Designing a minibinder against a bacterial YdhG-like domain-containing protein

The surface that this minibinder covered on its target, a bacterial YdhG-like domain-containing protein, was made of strands and loops bearing aromatic and positively charged side chains. The binder lay across it with two helices. All structures and outcomes here were computed, by building model interfaces and rating them, rather than measured.

Target sequence: MAQSPSRTRSATRPATGKPVLLAGGNPQIPKGDGDAPVQAYLDAMPGWKQDVGRRLDALIARNVPDVSKAVRWNSPFYGRAGQGWFLSFHCMTRYIKVAFFRGMSLDPVPPVESRDKDTRYFHIHEGEAFDEALMAHWIRQAATLPGWKP

Starting binder: DPNESPEARRRRERILREIERLEDFLFDLKLLRMFPLAEIGSPELADRVNAEFFRIADRAVRRVAAKL

Computed backbone of the complex, before any changes:
């Protein structure tokens, strides 16, 4: 059932333990390593985005069994130990933005450009079934490449 | 809204496209700035700068969204 509205106008925290949603419905989850903060992010994703986020998380874990997860910069990040991050996603107002940090090295190249020379995006919109086989193919490729290391 | 007039729908769609452009720009700006902030010597300073960026970015998008 839908998240209860906050009793206060303050956006600091909803009334009972639910994370604040930032613009676009993006959950504000404290940075942290491991599955737990990512699950907190997924649990807080609003409406149609939650099922998509859970599907992405499951698809990544299935295709990269040793995946490392974290929440950074209000987003789930996925990488392999010592290899940097290969994927992140983020709730925007009208779509979920999936970022492939080595996207220009993927075949096919994901369709959405970024201002970074290597990063490409894929946008998942409400009501659109995304091609899970293609997404898995991208994930497997991305996981073999040197990722983004902050 | 099923009762939304064609004019109201066009206005809403214009505002939503403005939001999308702003969100995409702010996301890319964050992406391009993450590497320089990671090179700054203090994790605490980097955390404070990132928090302030997020606060400003969120406020900017909400101001456009308030036109809806």
């Amino acid at each position: 059932m839908a998240q209860s509205p906050s009793r206060t106008r303050s956006a600091t925290r909803p009334a009972t333990g639910k994370p604040v949603l930032l613009a676009g419905g993006n959950p504000q989850i404290p940075k942290g390593d491991g599955d737990a903060p990512v699950q907190a992010y997924l649990d807080a994703m609003p409406g149609w985005k939650q099922d998509v986020g859970r599907r992405l998380d499951a698809l990544i874990a299935r295709n990269v069994p040793d995946v490392s997860k974290a929440v950074r910069w209000n987003s789930p990040f996925y990488g392999r130990a010592g290899q940097g991050w290969f994927l992140s996603f983020h709730c925007m107002t009208r779509y979920i933005k999936v970022a492939f940090f080595r996207g220009m090295s993927l075949d096919p190249v994901p369709p959405v450009e970024s201002r970074d020379k290597d990063t490409r995006y894929f946008h998942i919109h409400e009501g659109e079934a995304f091609d899970e086989a293609l997404m898995a193919h991208w994930i497997r490729q991305a996981a073999t490449l040197p990722g983004w290391k902050p | 809204d099923p009762n939304e007039s064609p004019e109201a729908r066009r206005r809403r769609e214009r505002i939503l496209r403005e939001i999308e452009r702003l969100e995409d720009f702010l996301f890319d700006l964050k992406l391009l700035r993450m590497f320089p902030l990671a090179e700054i010597g203090s994790p605490e300073l980097a955390d404070r700068v990132n928090a302030e960026f997020f606060r400003i970015a969120d406020r900017a998008v909400r101001r456009v969204a308030a036109k809806l």

Each variant was made from the current lead, initially the starting binder, and compared with it. All edits were in the binder, which had 68 residues, so higher residue numbers always mean the target.

1. Leucine 32 to isoleucine was paired with aspartate 58 to glutamate. The leucine had rested against Arg115 and Asp116, and the aspartate had hydrogen-bonded to the backbone of target Ala23. Computed binding went down. The glutamate kept that bond and reached target Leu22, but the isoleucine lost Asp116, perhaps because its branched shape fitted that loop less well.

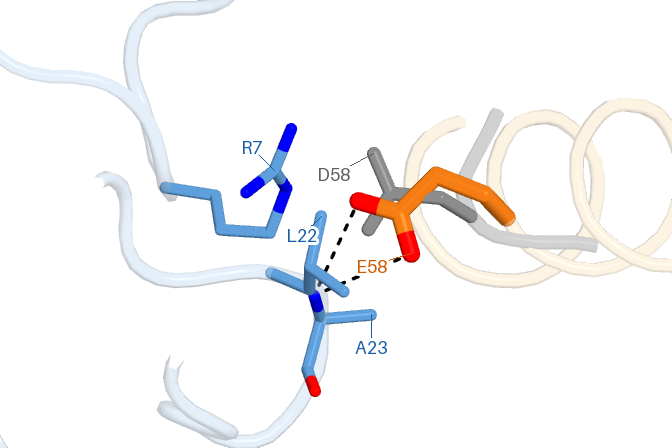
Aspartate 58 to glutamate near target Leu22 and Ala23, with the old side chain gray, the new one orange and target residues blue. These views use one predicted model apiece and draw its polar contacts as dashes; some don't hold up in repeat predictions, and the text doesn't count them.

2. Phenylalanine 54 to leucine and aspartate 58 to leucine replaced a contact with Trp73 and the hydrogen bond to target Ala23. Computed binding fell sharply, and the binder could not be placed reliably. A leucine side chain cannot make that hydrogen bond, which may have contributed.

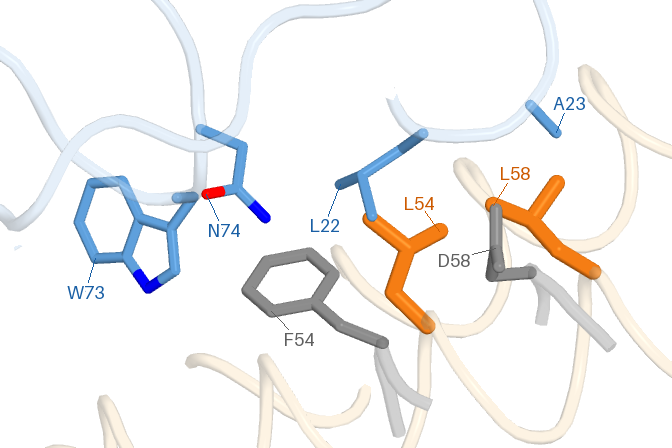
Phenylalanine 54 and aspartate 58 to leucine, laid onto the earlier pose, near target Ala23 and Trp73.

3. This variant combined glutamate 23 to lysine with aspartate 28 to glutamate. Binder Glu23 had hydrogen-bonded to Thr93 and its backbone, while binder Asp28 had formed a salt bridge with Arg115 and hydrogen bonds to its backbone and Tyr121. The result was a large drop in computed binding, with no dependable pose. Reversing one charge and lengthening the other side chain probably upset closely fitted polar contacts.

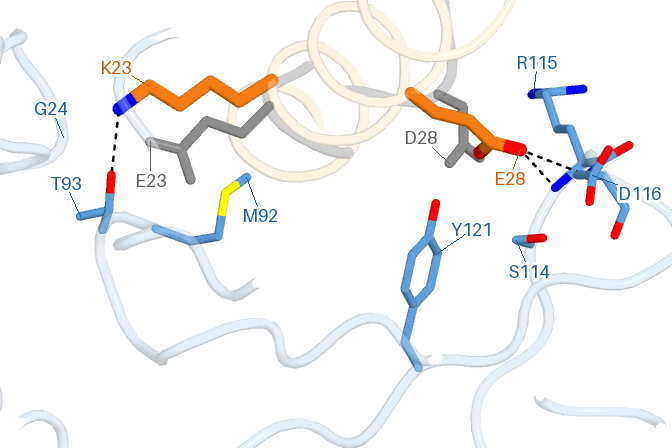
Glutamate 23 to lysine and aspartate 28 to glutamate, with target Thr93, Arg115 and Tyr121.

4. Glutamate 20 to alanine and aspartate 24 to tyrosine removed acids that had paired with Arg94 and Lys97, respectively, and both contacted Tyr95. Computed binding went far down. The alanine had no lasting partner, and the tyrosine bonded to the Glu113 backbone, apparently a poor exchange for the salt bridges.

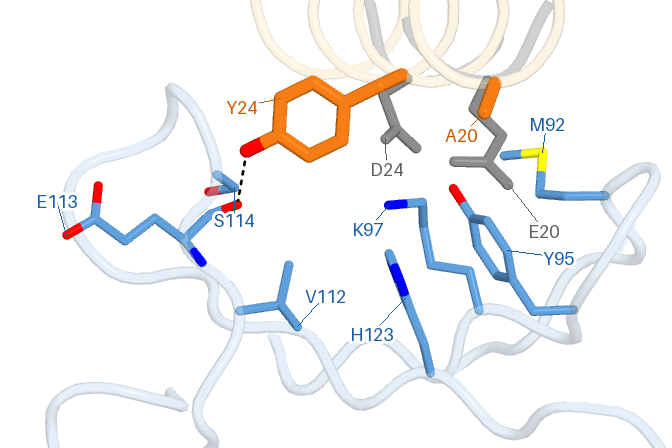
Glutamate 20 to alanine and aspartate 24 to tyrosine, with target Tyr95, Lys97 and Glu113.

5. Aspartate 24 to isoleucine came with alanine 38 to tryptophan. The aspartate had held Tyr95 and Lys97, and the alanine had touched Pro150. Computed binding dropped steeply, leaving the pose uncertain. Either the missing charge or the bulky new ring could have been responsible.

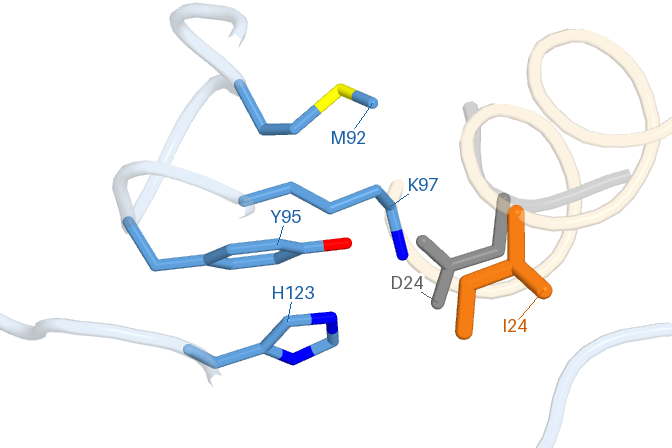
Aspartate 24 to isoleucine, with target Tyr95 and Lys97.

6. Phenylalanine 27 to tyrosine altered a ring lying against His90, Met92, Lys97 and Tyr121, while aspartate 58 to phenylalanine replaced the partner of target Ala23. Computed binding went down heavily. The tyrosine kept the same neighbours, but the new phenylalanine found no stable contact and the binder shifted. A lost anchor or an awkward hydroxyl might explain the movement.

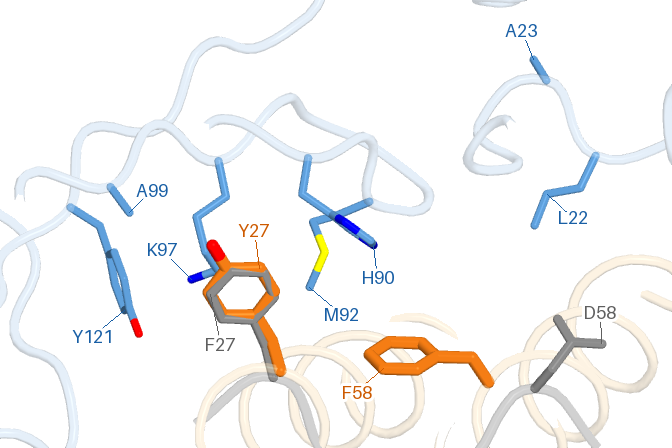
Phenylalanine 27 to tyrosine and aspartate 58 to phenylalanine, with target Ala23, His90 and Tyr121.

7. Glutamate 23 to arginine and phenylalanine 25 to tyrosine changed the hydrogen-bond partner of Thr93 and a ring beside Arg115. A large fall in computed binding followed, without a trustworthy pose. Arginine cannot accept hydrogen bonds as glutamate does, a plausible cause.

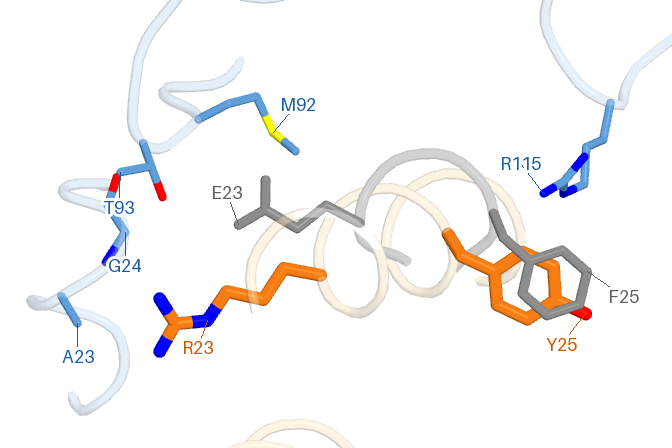
Glutamate 23 to arginine and phenylalanine 25 to tyrosine, with target Thr93 and Arg115.

8. Leucine 31 to valine was combined with asparagine 50 to glutamate. The leucine had touched Phe101, Asp116 and Thr119, and the asparagine Trp73. Computed binding went up, making this the current lead. The valine kept only Asp116, but the glutamate added a salt bridge to target Lys31 and a hydrogen bond to the Trp73 backbone, and binder Phe35 reached Phe101. The new polar bonds probably helped, although the edits were not separated.

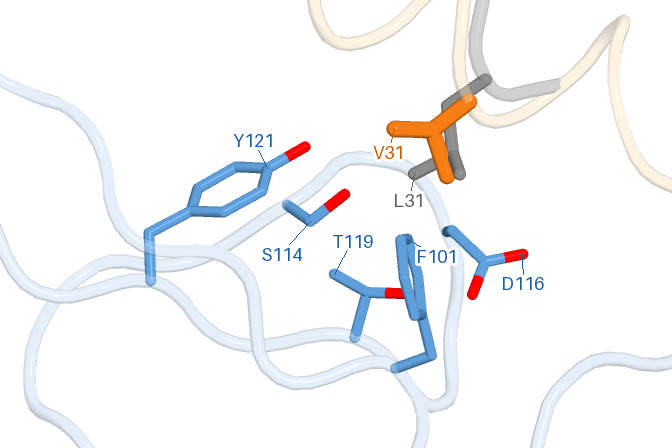
Leucine 31 to valine, with target Phe101, Asp116 and Thr119.

9. Aspartate 24 to methionine, valine 31 to arginine and phenylalanine 54 to tyrosine came together. The aspartate had engaged Tyr95 and Lys97, the valine Asp116, and the phenylalanine target Leu22, Trp73 and Asn74. Computed binding fell a long way. The arginine bonded to Asp116 and Thr119 and the tyrosine to the Trp73 backbone, but the methionine only grazed Tyr95. Losing the Lys97 salt bridge may have outweighed those gains.

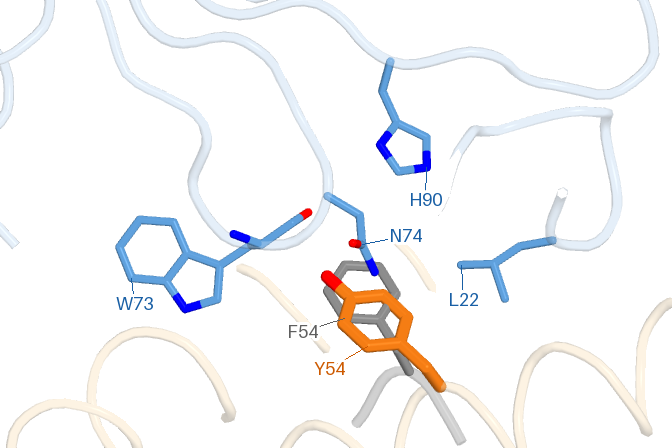
Phenylalanine 54 to tyrosine, with target Leu22, Trp73 and Asn74.

10. Glutamate 23 to arginine was next paired with phenylalanine 53 to leucine, changing partners of Thr93 and Trp73, respectively. Computed binding plunged, and no convincing placement emerged. The resemblance to variant 7 pointed toward the shared arginine.

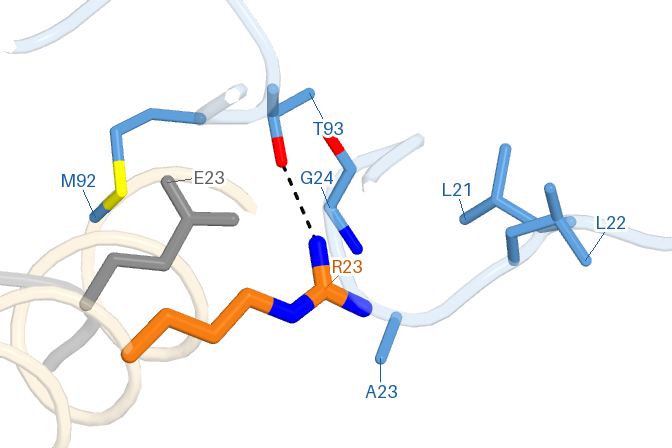
Glutamate 23 to arginine, with target Met92 and Thr93.

11. Leucine 16 to phenylalanine and phenylalanine 53 to histidine changed residues lying against Arg94 and Trp73, respectively. Computed binding rose, and both edits were carried forward. The histidine stayed on Trp73, while binder Phe16 touched Thr93 as well as Arg94, suggesting that a broad ring covered this loop better.

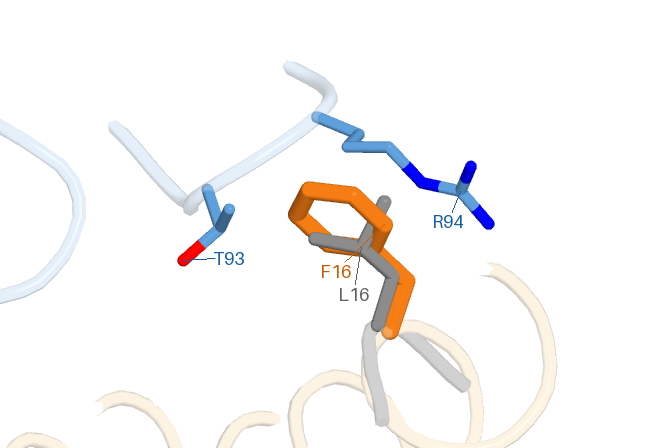
Leucine 16 to phenylalanine, with target Thr93 and Arg94.

12. The edits were glutamate 23 to tyrosine, aspartate 28 to glutamate and alanine 38 to phenylalanine. The acids had held Thr93 and Arg115, and the alanine had sat against Trp148 and Pro150. Computed binding went down greatly, with the pose unresolved. All three side chains grew, so crowding or broken hydrogen bonds were possible causes.

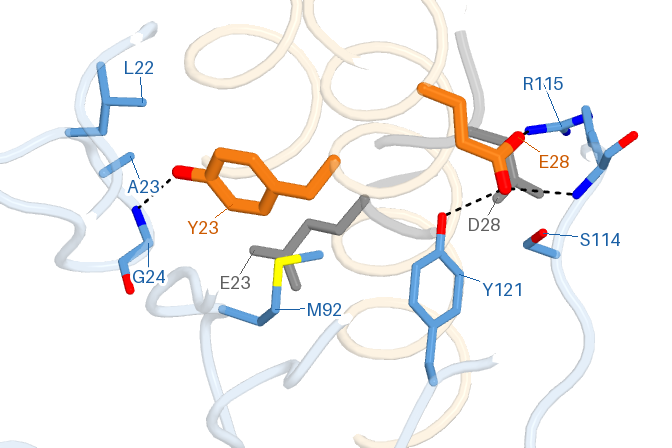
Glutamate 23 to tyrosine and aspartate 28 to glutamate, with target Met92, Arg115 and Tyr121.

13. Glutamate 50 to aspartate shortened the partner of target Lys31 and Trp73, while arginine 62 to glutamate replaced a residue bonded to the backbone of target Leu21. Computed binding dropped sharply. The aspartate still touched Trp73 and the new glutamate target Ala23, but the salt bridge and backbone hydrogen bonds vanished. Aspartate presumably lacked the reach, and glutamate could not replace arginine as a donor.

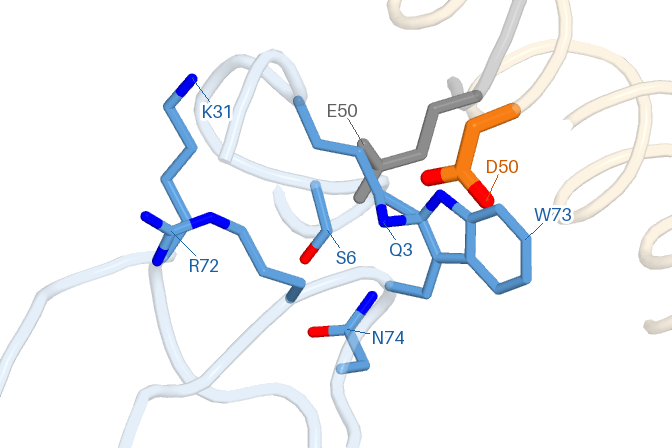
Glutamate 50 to aspartate, with target Lys31 and Trp73.

14. Phenylalanine 25 to tyrosine accompanied valine 31 to lysine. The ring had touched Arg115, and the valine Asp116 and Thr119. There was a steep fall in computed binding. The tyrosine kept its contact, while the lysine paired with Asp116 and lay against Phe101 and Trp148. Binder Met34, Phe35 and Ala38 each lost some contact, so the long charged chain may have disturbed nearby packing.

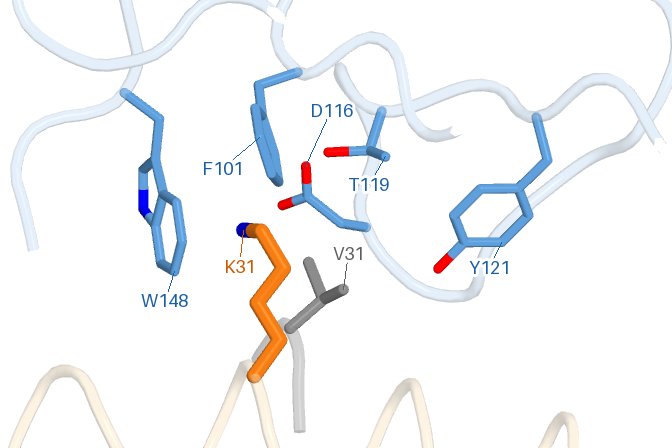
Valine 31 to lysine, with target Phe101, Asp116 and Trp148.

15. This variant carried phenylalanine 16 to tyrosine, proline 36 to alanine and phenylalanine 54 to isoleucine. Binder Phe16 had covered Thr93 and Arg94, the proline had no regular partner, and binder Phe54 had touched target Leu22, Trp73, Asn74 and His90. Computed binding went up, and all three joined the current lead. The tyrosine kept the same neighbours, the alanine stayed off the target and the isoleucine retained only Trp73. Binder Phe27 gained Ala99, but the contacts did not clearly explain the improvement.

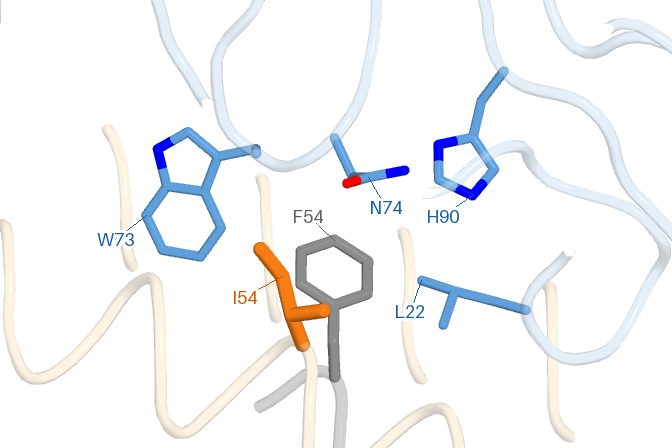
Phenylalanine 54 to isoleucine, with target Leu22, Trp73, Asn74 and His90.

16. Glutamate 50 to alanine and histidine 53 to aspartate changed two neighbours of Trp73, the first also paired with target Lys31. Computed binding went far down. The alanine still touched Trp73 but made no polar bonds, and the aspartate lost steady contact. As in variant 13, this suggested that the glutamate's bonds mattered.

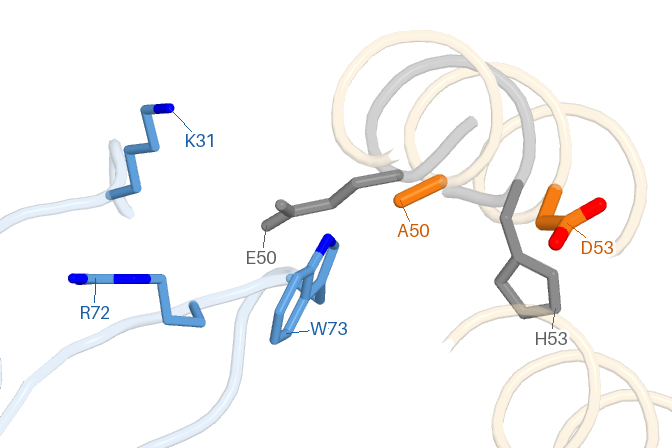
Glutamate 50 to alanine and histidine 53 to aspartate, with target Lys31 and Trp73.

17. Phenylalanine 25 to aspartate, valine 49 to tryptophan and aspartate 58 to isoleucine were tried together. The first two residues had brushed Arg115 and Trp73, respectively, and the third had held target Leu22 and Ala23. Computed binding fell heavily. Binder Asp25 formed a salt bridge with Arg115, but neither new hydrophobic residue settled on the target. The missing hydrogen bond to target Ala23 was again a possible cause.

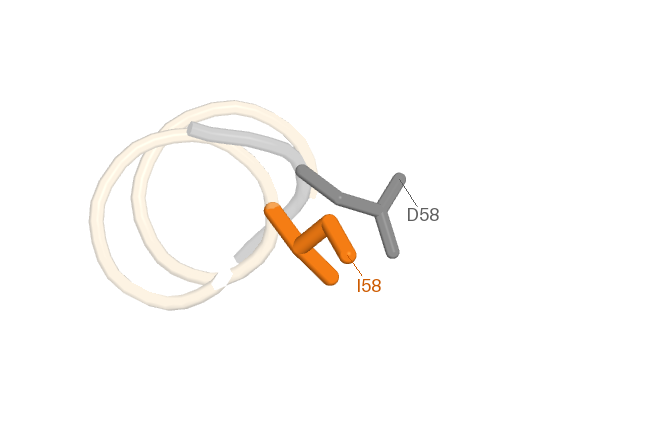
Aspartate 58 to isoleucine, with the old binder laid onto the new pose.

18. Arginine 17 to leucine changed a residue that only skimmed Arg94, and aspartate 28 to methionine replaced the partner of Ser114, Arg115 and Tyr121. Computed binding went down. The leucine remained marginal, while the methionine merely leaned on Arg115, so the lost salt bridge and hydrogen bonds were the likelier explanation.

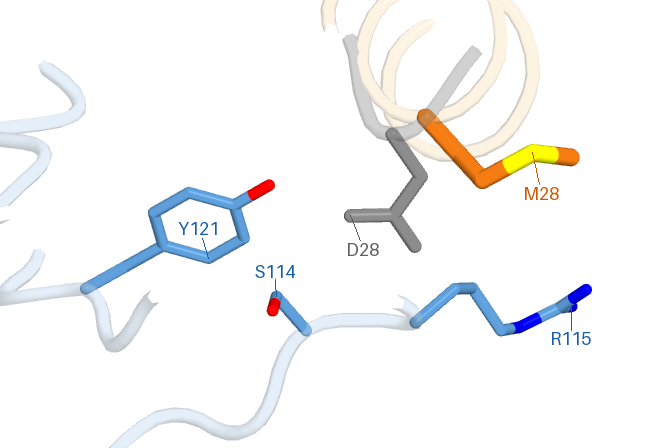
Aspartate 28 to methionine, with target Ser114, Arg115 and Tyr121.

The best design was variant 15, with computed binding far above the start and a confidently predicted interface. It differed from the starting binder by carrying Tyr16, Val31, Ala36, Glu50, His53 and Ile54.

Final binder: DPNESPEARRRRERIYREIERLEDFLFDLKVLRMFALAEIGSPELADRVEAEHIRIADRAVRRVAAKL

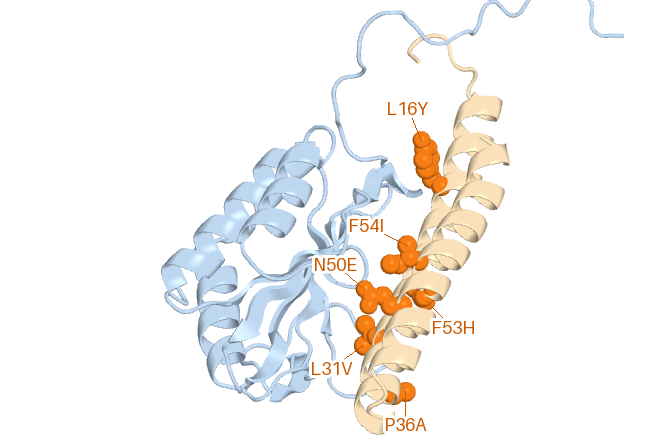
The final complex, with the target pale blue, the binder pale orange and side chains that differ from the start as orange spheres.

No edit was tested alone, so preferences at single positions remain inferences. Above all, the predictions favored precisely placed binder acids: Glu20 for Arg94, Glu23 for Thr93, Asp24 for Lys97, Asp28 for Arg115, Glu50 for target Lys31 and Asp58 for the backbone of target Ala23. Between them, binder Phe27, Met34 and Phe35 supplied hydrophobic packing. The favored designs also had an aromatic ring at binder position 16 and a compact valine at 31, and the best set binder His53 and Ile54 against Trp73.

The predictions disfavored variants that removed, reversed or resized those acids, put long basic residues at binder position 31, or placed bulky rings at 38. A new salt bridge did not rescue variants that gave up established contacts.